The binder covers a patch of a bacterial VOC family protein where a helix runs through a short loop into a strand. The patch offers nonpolar side chains to lean on, a tyrosine to gather around, and backbone groups available for hydrogen bonds.

The target sequence: MLTISHIDHIVLTVRDIPVTLEFYARVLGMYAIQFNGKDGMKRVALTFGSQKINLHESGKEIKPSAENVIPGSVDLCLITEIELGQAMDYVRGCNVEIIDGPVERTGATGKLLSFYIRDPDLNLIEIANQI

The binder is a nanobody, which starts as: QVQLVESGGGLVQPGGSLRLSCAASGSVSSFLTMGWYRQAPGEQRESVASMNIAGNTRYADSVKGRFTISRDNAKNTVALQMNSLKPEDTAVYYCHALPIETRELGDYWGQGTQVTVSS

Co-folded model of the target and the binder:
């Protein structure tokens, strides 16, 4: 029998790695890190909490990869402990449009209060408090 | 073309304080991360404290509560206030910065400043 406990990381395929790093660090408070891959090539990721997002540049994907690596095809929900109104104010101060919310949603462990933004590749990013 | 210059190291007694400063020279408008690493003789370089462009901080467990990182984005400077210093904090401290734009993935390091905690 196989049992999965949680997602460790995901991969985003992006048009421009520096642009994505800047956005996720500035707007979402994530940490950009640089590390060496097993082939000696430098790689980048965004870390937050005990999780990470690996980045691949569109057209230069590290194999094996997803079958259809299309920038902008991802829909993520991220939890913050910052009160949602304060989070929304901060995001607006970063000159990022809030495209929907605040709204209630059903999360993995209960209800969420959420708002939505787009990242540089127009991925859909839900930012939520657990309620 | 960017140089990081550290200052503020020195000799201090246990329980004392030091403040390290690092300034970036050159035409660099912003960094994703600025921070501090340290290396004692015979050991690997380890992360001590960092601050990302949004102002979020990270600290090594061994310094949490004693060290405080601060950053002045307008001047591209980062400082490390080190309180309640211990002999174990003795090391060369290096300023580190990860730039927003680089054609090659890479980062900048200072030359290092010695911190010695000894009676």

Every structure and outcome here is computed, and none has been measured. Residues are numbered sequentially along each chain, without an antibody numbering scheme.

At the start, the binder's CDR2 loop surrounds target Y31, while CDR1 and CDR3 reach both the helix, around target E22, and the strand, around target A32. Each mutant is made from the best design so far and compared with it.

What does R58I do? In CDR2, R58 lies against target Y31 and hydrogen bonds with both it and target T47.

Result: Predicted affinity decreases, and the starting design stays. The mutant cannot be placed reliably on the target. Isoleucine lacks arginine's reach and polar tip, so it probably cannot maintain the link to T47.

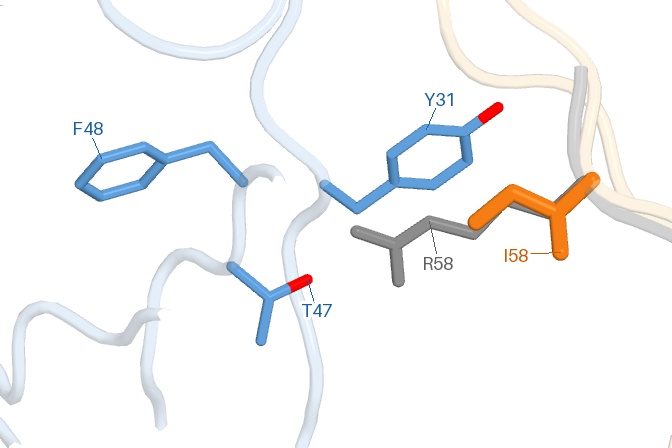
R58I beside target Y31, T47 and F48, with the old side chain gray, the new one orange and the target's residues blue. Dashes in these pictures mark polar contacts in a single prediction; some don't hold up in repeat predictions, and the text doesn't count them.

What about M34V+E104R? Neither M34 in CDR1 nor E104 in CDR3 touches the target consistently.

Result: Predicted affinity increases greatly, and both replacements are kept. The new residues make no lasting contact either, but binder T33 gains a hydrogen bond to the backbone of target A32, and the binder's backbone now bonds to target Y31 through T57 in place of S50 and R58. The effect may be an indirect adjustment of the loops, and neither replacement can be credited alone.

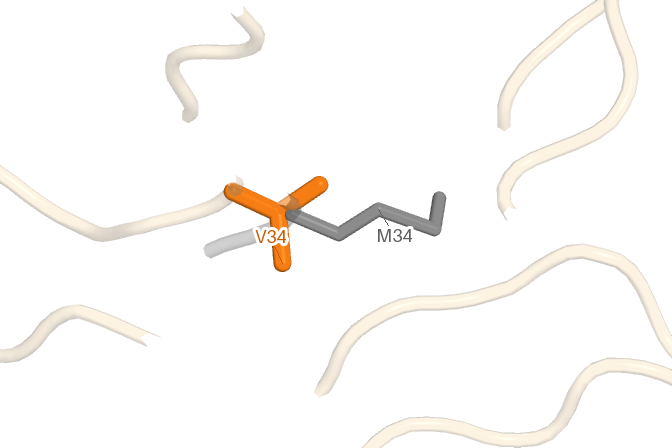
M34V, with no target residue near enough to draw.

How does A54L fare? This CDR2 alanine rests against R26 in the target helix.

Result: The mutant scores far below the best design so far. Leucine touches target R26 and G29, while binder N52 loses its hydrogen bond to the backbone of target M30. The extra bulk may disturb how CDR2 sits on the target loop.

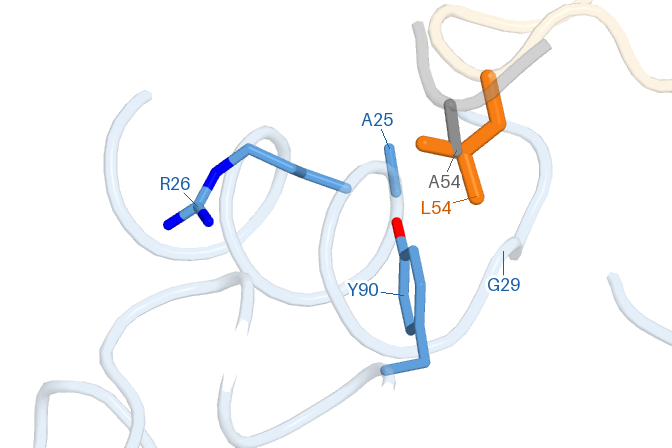
A54L near target A25, R26, G29 and Y90.

What follows from D107S, at a CDR3 aspartate that only grazes target Q34?

Result: Predicted affinity is essentially unchanged, so D107 stays. The serine's backbone forms a hydrogen bond to Q34, but that bond and the removal of a negative charge seem to bring no net benefit.

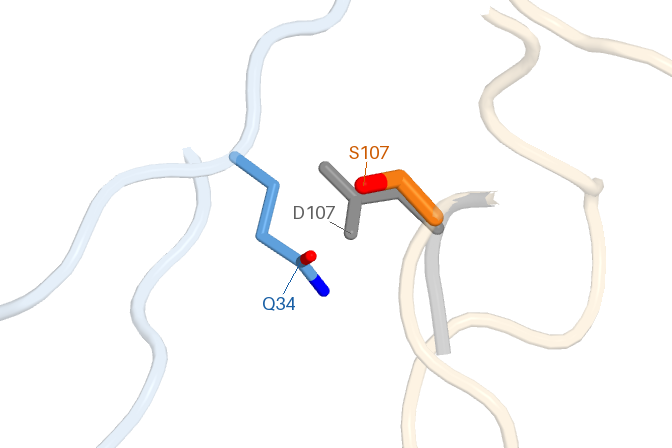
D107S next to target Q34.

How about L32F+R103K? In CDR1, L32 nestles among target L21, E22 and A32, while R103 in CDR3 has no regular partner.

Result: Predicted affinity decreases sharply, and the pair is dropped. Phenylalanine keeps leucine's contacts and adds target P18, and K103 stays unengaged. The ring may be too large for this spot between helix and strand, though the two replacements are not separated here.

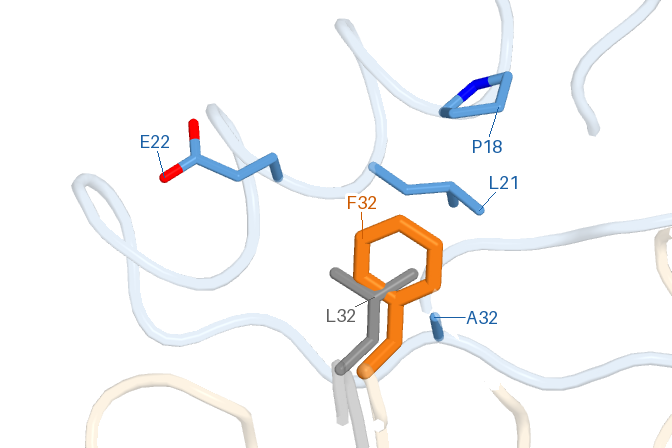
L32F among target P18, L21, E22 and A32.

What happens with D107N? The binder's aspartate, as before, makes only a glancing contact with target Q34.

Result: This mutant scores above the best design so far and takes its place. Asparagine hydrogen bonds to the backbone of Q34, and binder I100 picks up target P18. An amide can donate a hydrogen bond, unlike charged aspartate, and reaches farther than serine, which may explain the difference.

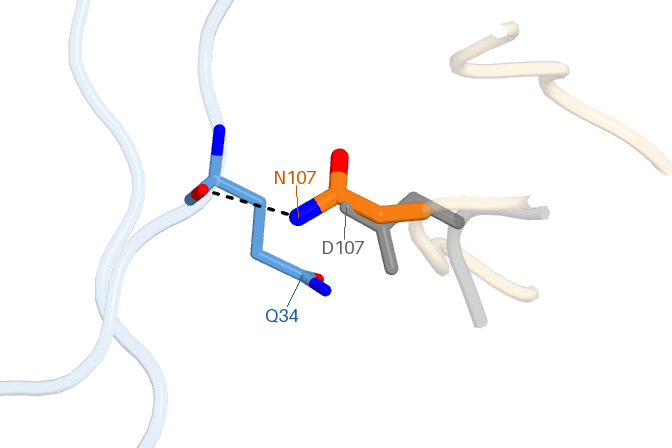
D107N next to target Q34.

Where does N52G lead? In CDR2, N52 hydrogen bonds to the backbone of target G29 and M30 and leans on target Y31.

Result: Predicted affinity decreases, so N52 stays. Glycine loses both bonds and hardly reaches Y31. Binder N56 gains a bond to the backbone of G29, but this apparently does not make up for the missing amide.

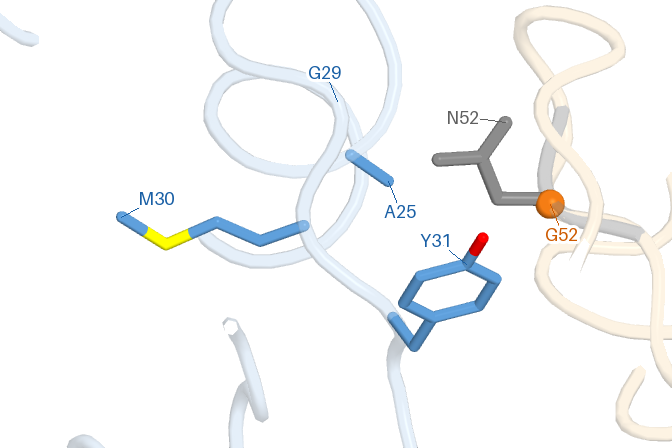
N52G with target A25, G29, M30 and Y31.

And N52Y+R58W? Both CDR2 residues touch target Y31, with N52 bonding to the target loop and R58 to target T47.

Result: The pair scores far below the best design so far, and no dependable binding position emerges. Two large rings probably crowd Y31 while giving up the hydrogen bonds around it.

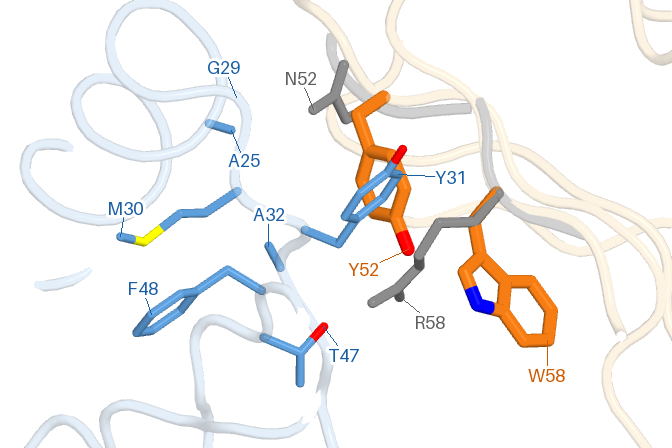
N52Y+R58W laid onto the earlier design's pose, near target G29, M30, Y31 and T47.

What does A54I do to the binder's contact with target R26?

Result: Predicted affinity decreases, and alanine is retained. Like leucine, isoleucine touches both R26 and G29 of the target. Since both larger side chains add a contact yet lose ground, this position seems to prefer a small residue.

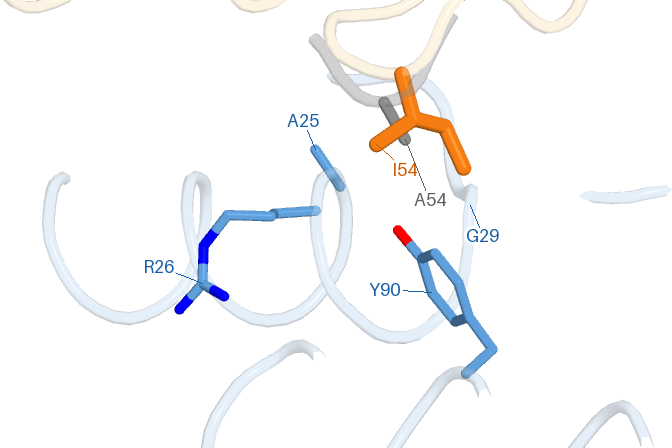
A54I near target A25, R26, G29 and Y90.

How does T102R+R103G turn out? Neither of these CDR3 neighbours holds a consistent contact with the target.

Result: Predicted affinity increases, and both replacements carry forward. R102 finds no stable partner, and G103 just brushes target P18. Binder N107 trades its hydrogen bond for simple contact with target Q34, so that bond appears dispensable. The contacts do not explain the gain, although glycine might let the loop bend more comfortably.

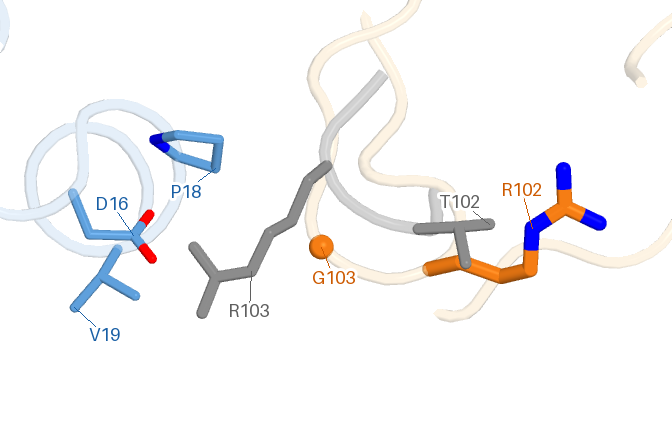
T102R+R103G near target D16, P18 and V19.

What comes of L32Y, at the CDR1 leucine that touches target L21, E22 and A32?

Result: There is a large decrease in predicted affinity, and leucine stays. Tyrosine keeps those contacts, touches target P18 and hydrogen bonds to its backbone, but binder I100 comes away from target E22. Together with the phenylalanine mutant, this suggests that an aromatic ring fits poorly here, even when it adds contacts.

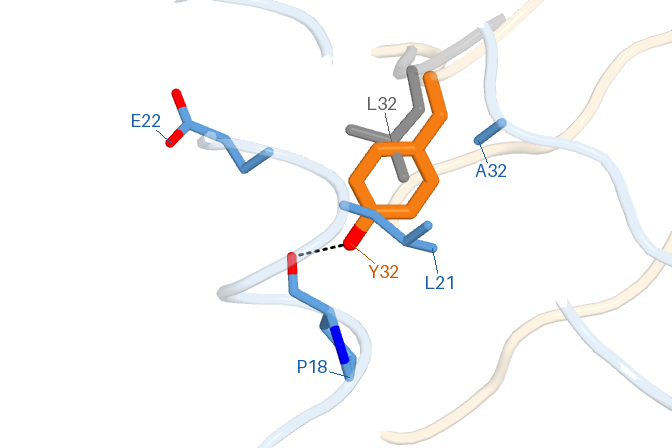
L32Y among target P18, L21, E22 and A32.

What about T33W+A54K? Binder T33 hydrogen bonds to the backbone of target A32, and binder A54 sits against target R26.

Result: The mutant scores far below the best design so far, and its position on the target is uncertain. Tryptophan may not fit against the strand, and lysine brings bulk and positive charge next to an arginine. Either could be responsible.

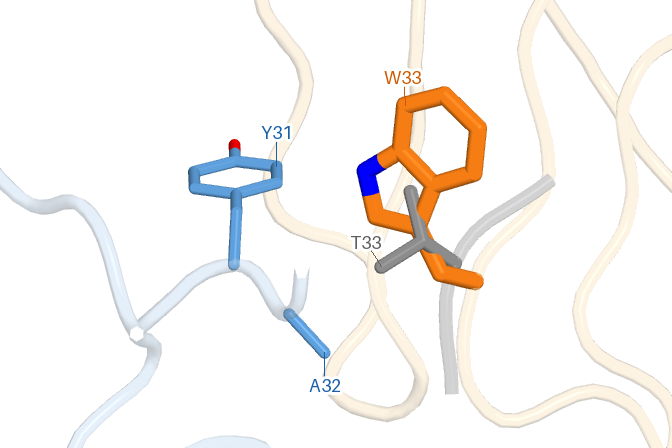
T33W laid onto the earlier design's pose, beside target Y31 and A32.

How does N52A+N107W fare? Binder N52 bonds to the target loop and touches target Y31, while binder N107 rests on target Q34.

Result: Predicted affinity decreases steeply, and neither replacement is kept. Alanine still touches Y31 but loses the loop bonds, and binder N56 bonds to target G29, as it does with N52G. Tryptophan spreads over target A32, I33 and Q34, while binder L98 and I100 lose contacts. The cost probably combines missing hydrogen bonds with a displaced CDR3.

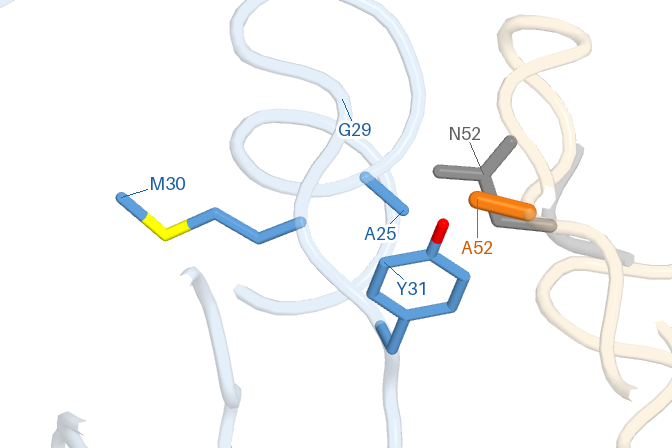
N52A with target A25, G29, M30 and Y31.

What is the effect of L98P? This CDR3 leucine covers A32 and I33 on the target strand.

Result: It scores far below the best design so far, with no trustworthy placement of the binder. Proline shortens the nonpolar side chain and restricts the backbone, so it may distort the base of CDR3.

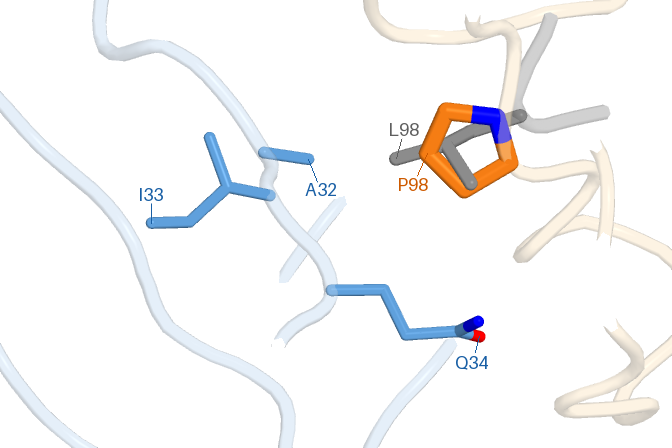
L98P beside target A32, I33 and Q34.

And T33G+L98N? Both binder residues meet the target strand, T33 through its bond to A32 and L98 by lying on A32 and I33.

Result: Predicted affinity decreases greatly, and the pair is set aside. Glycine keeps no regular contact, asparagine only skims target A32, and binder N107 leaves target Q34. The binder seems to lose both its polar and its nonpolar hold on this stretch.

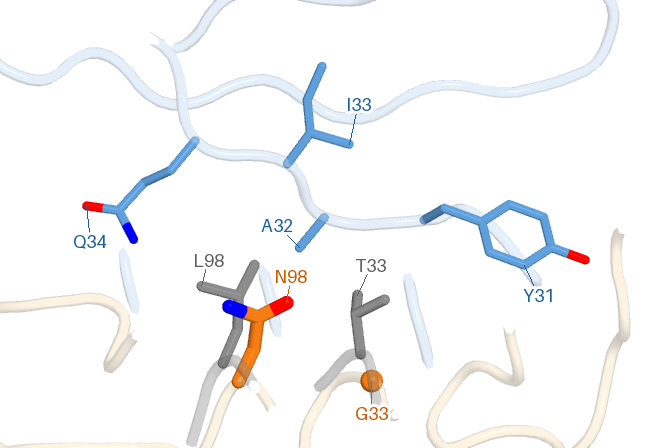
T33G+L98N along target Y31, A32, I33 and Q34.

What does T33Y do, in place of the CDR1 threonine that bonds to the backbone of target A32?

Result: The mutant scores far below the best design so far. Tyrosine leans on target Y31 and gives up the bond to A32. The CDR2 backbone bonds rearrange, binder L98 loses target I33, and binder I100 loses target E22. As the other mutants at this position also suggest, a short polar side chain appears to suit the gap.

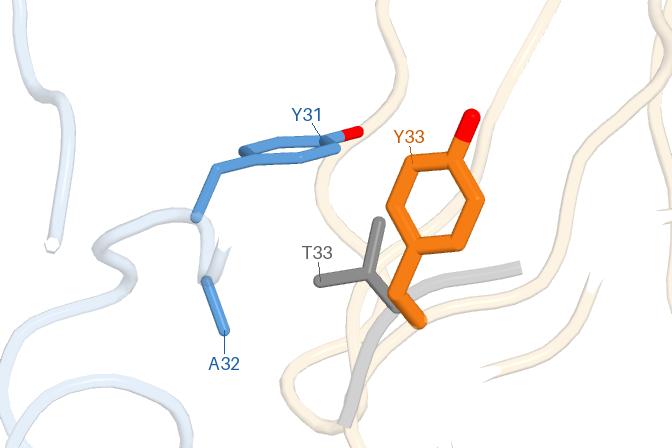
T33Y beside target Y31 and A32.

How about M51Y+R58A? In CDR2, M51 scarcely meets target Y31, while R58 lies against it and hydrogen bonds to target T47.

Result: Predicted affinity decreases, and the pair is not adopted. Y51 makes no lasting contact, and A58 still touches Y31 but has no bond to T47. That loss is a plausible cause, consistent with R58I, though M51Y may contribute.

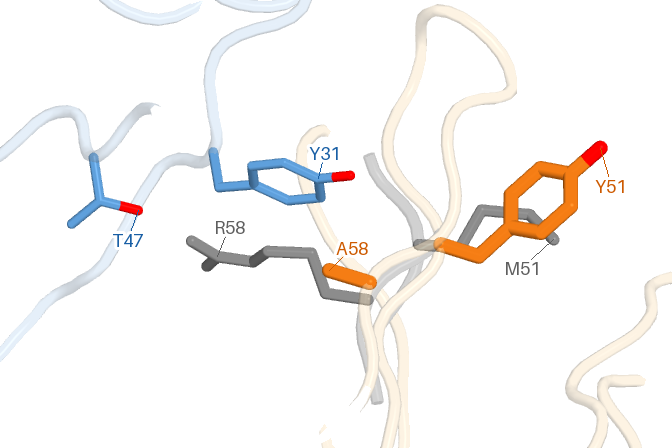
M51Y+R58A near target Y31 and T47.

The best design overall carries M34V+T102R+R103G+E104R+D107N. It scores far above the starting design, and its interface is predicted with confidence.

Its sequence: QVQLVESGGGLVQPGGSLRLSCAASGSVSSFLTVGWYRQAPGEQRESVASMNIAGNTRYADSVKGRFTISRDNAKNTVALQMNSLKPEDTAVYYCHALPIERGRLGNYWGQGTQVTVSS

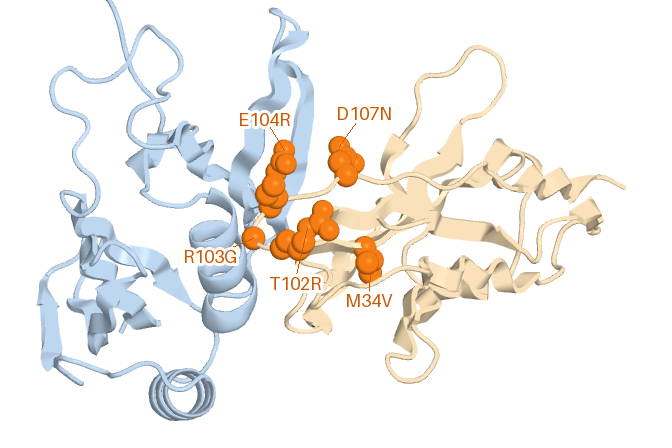
The whole final complex, with the target pale blue, the binder pale orange and the side chains that differ from the start as orange spheres.

For this target, the predictions favor short polar side chains that meet its backbone: threonine at binder position 33 for target A32, and asparagine at 52 for target G29 and M30. They favor a CDR2 wrapped around target Y31, with a long arginine at 58 reaching target T47. The nonpolar contacts come from aliphatic binder residues: L32 between helix and strand, L98 on the strand, and a small A54 against target R26, supported by I53, I100 and L105, which are not varied here.

The things to avoid are aromatic rings at binder positions 32 and 33, bulk at 54, proline at 98, and loss of the hydrogen bonding side chains at 52 and 58. The predicted gains come from outside this core, from a neutral amide at 107 and from paired replacements that make little or no direct contact with the target.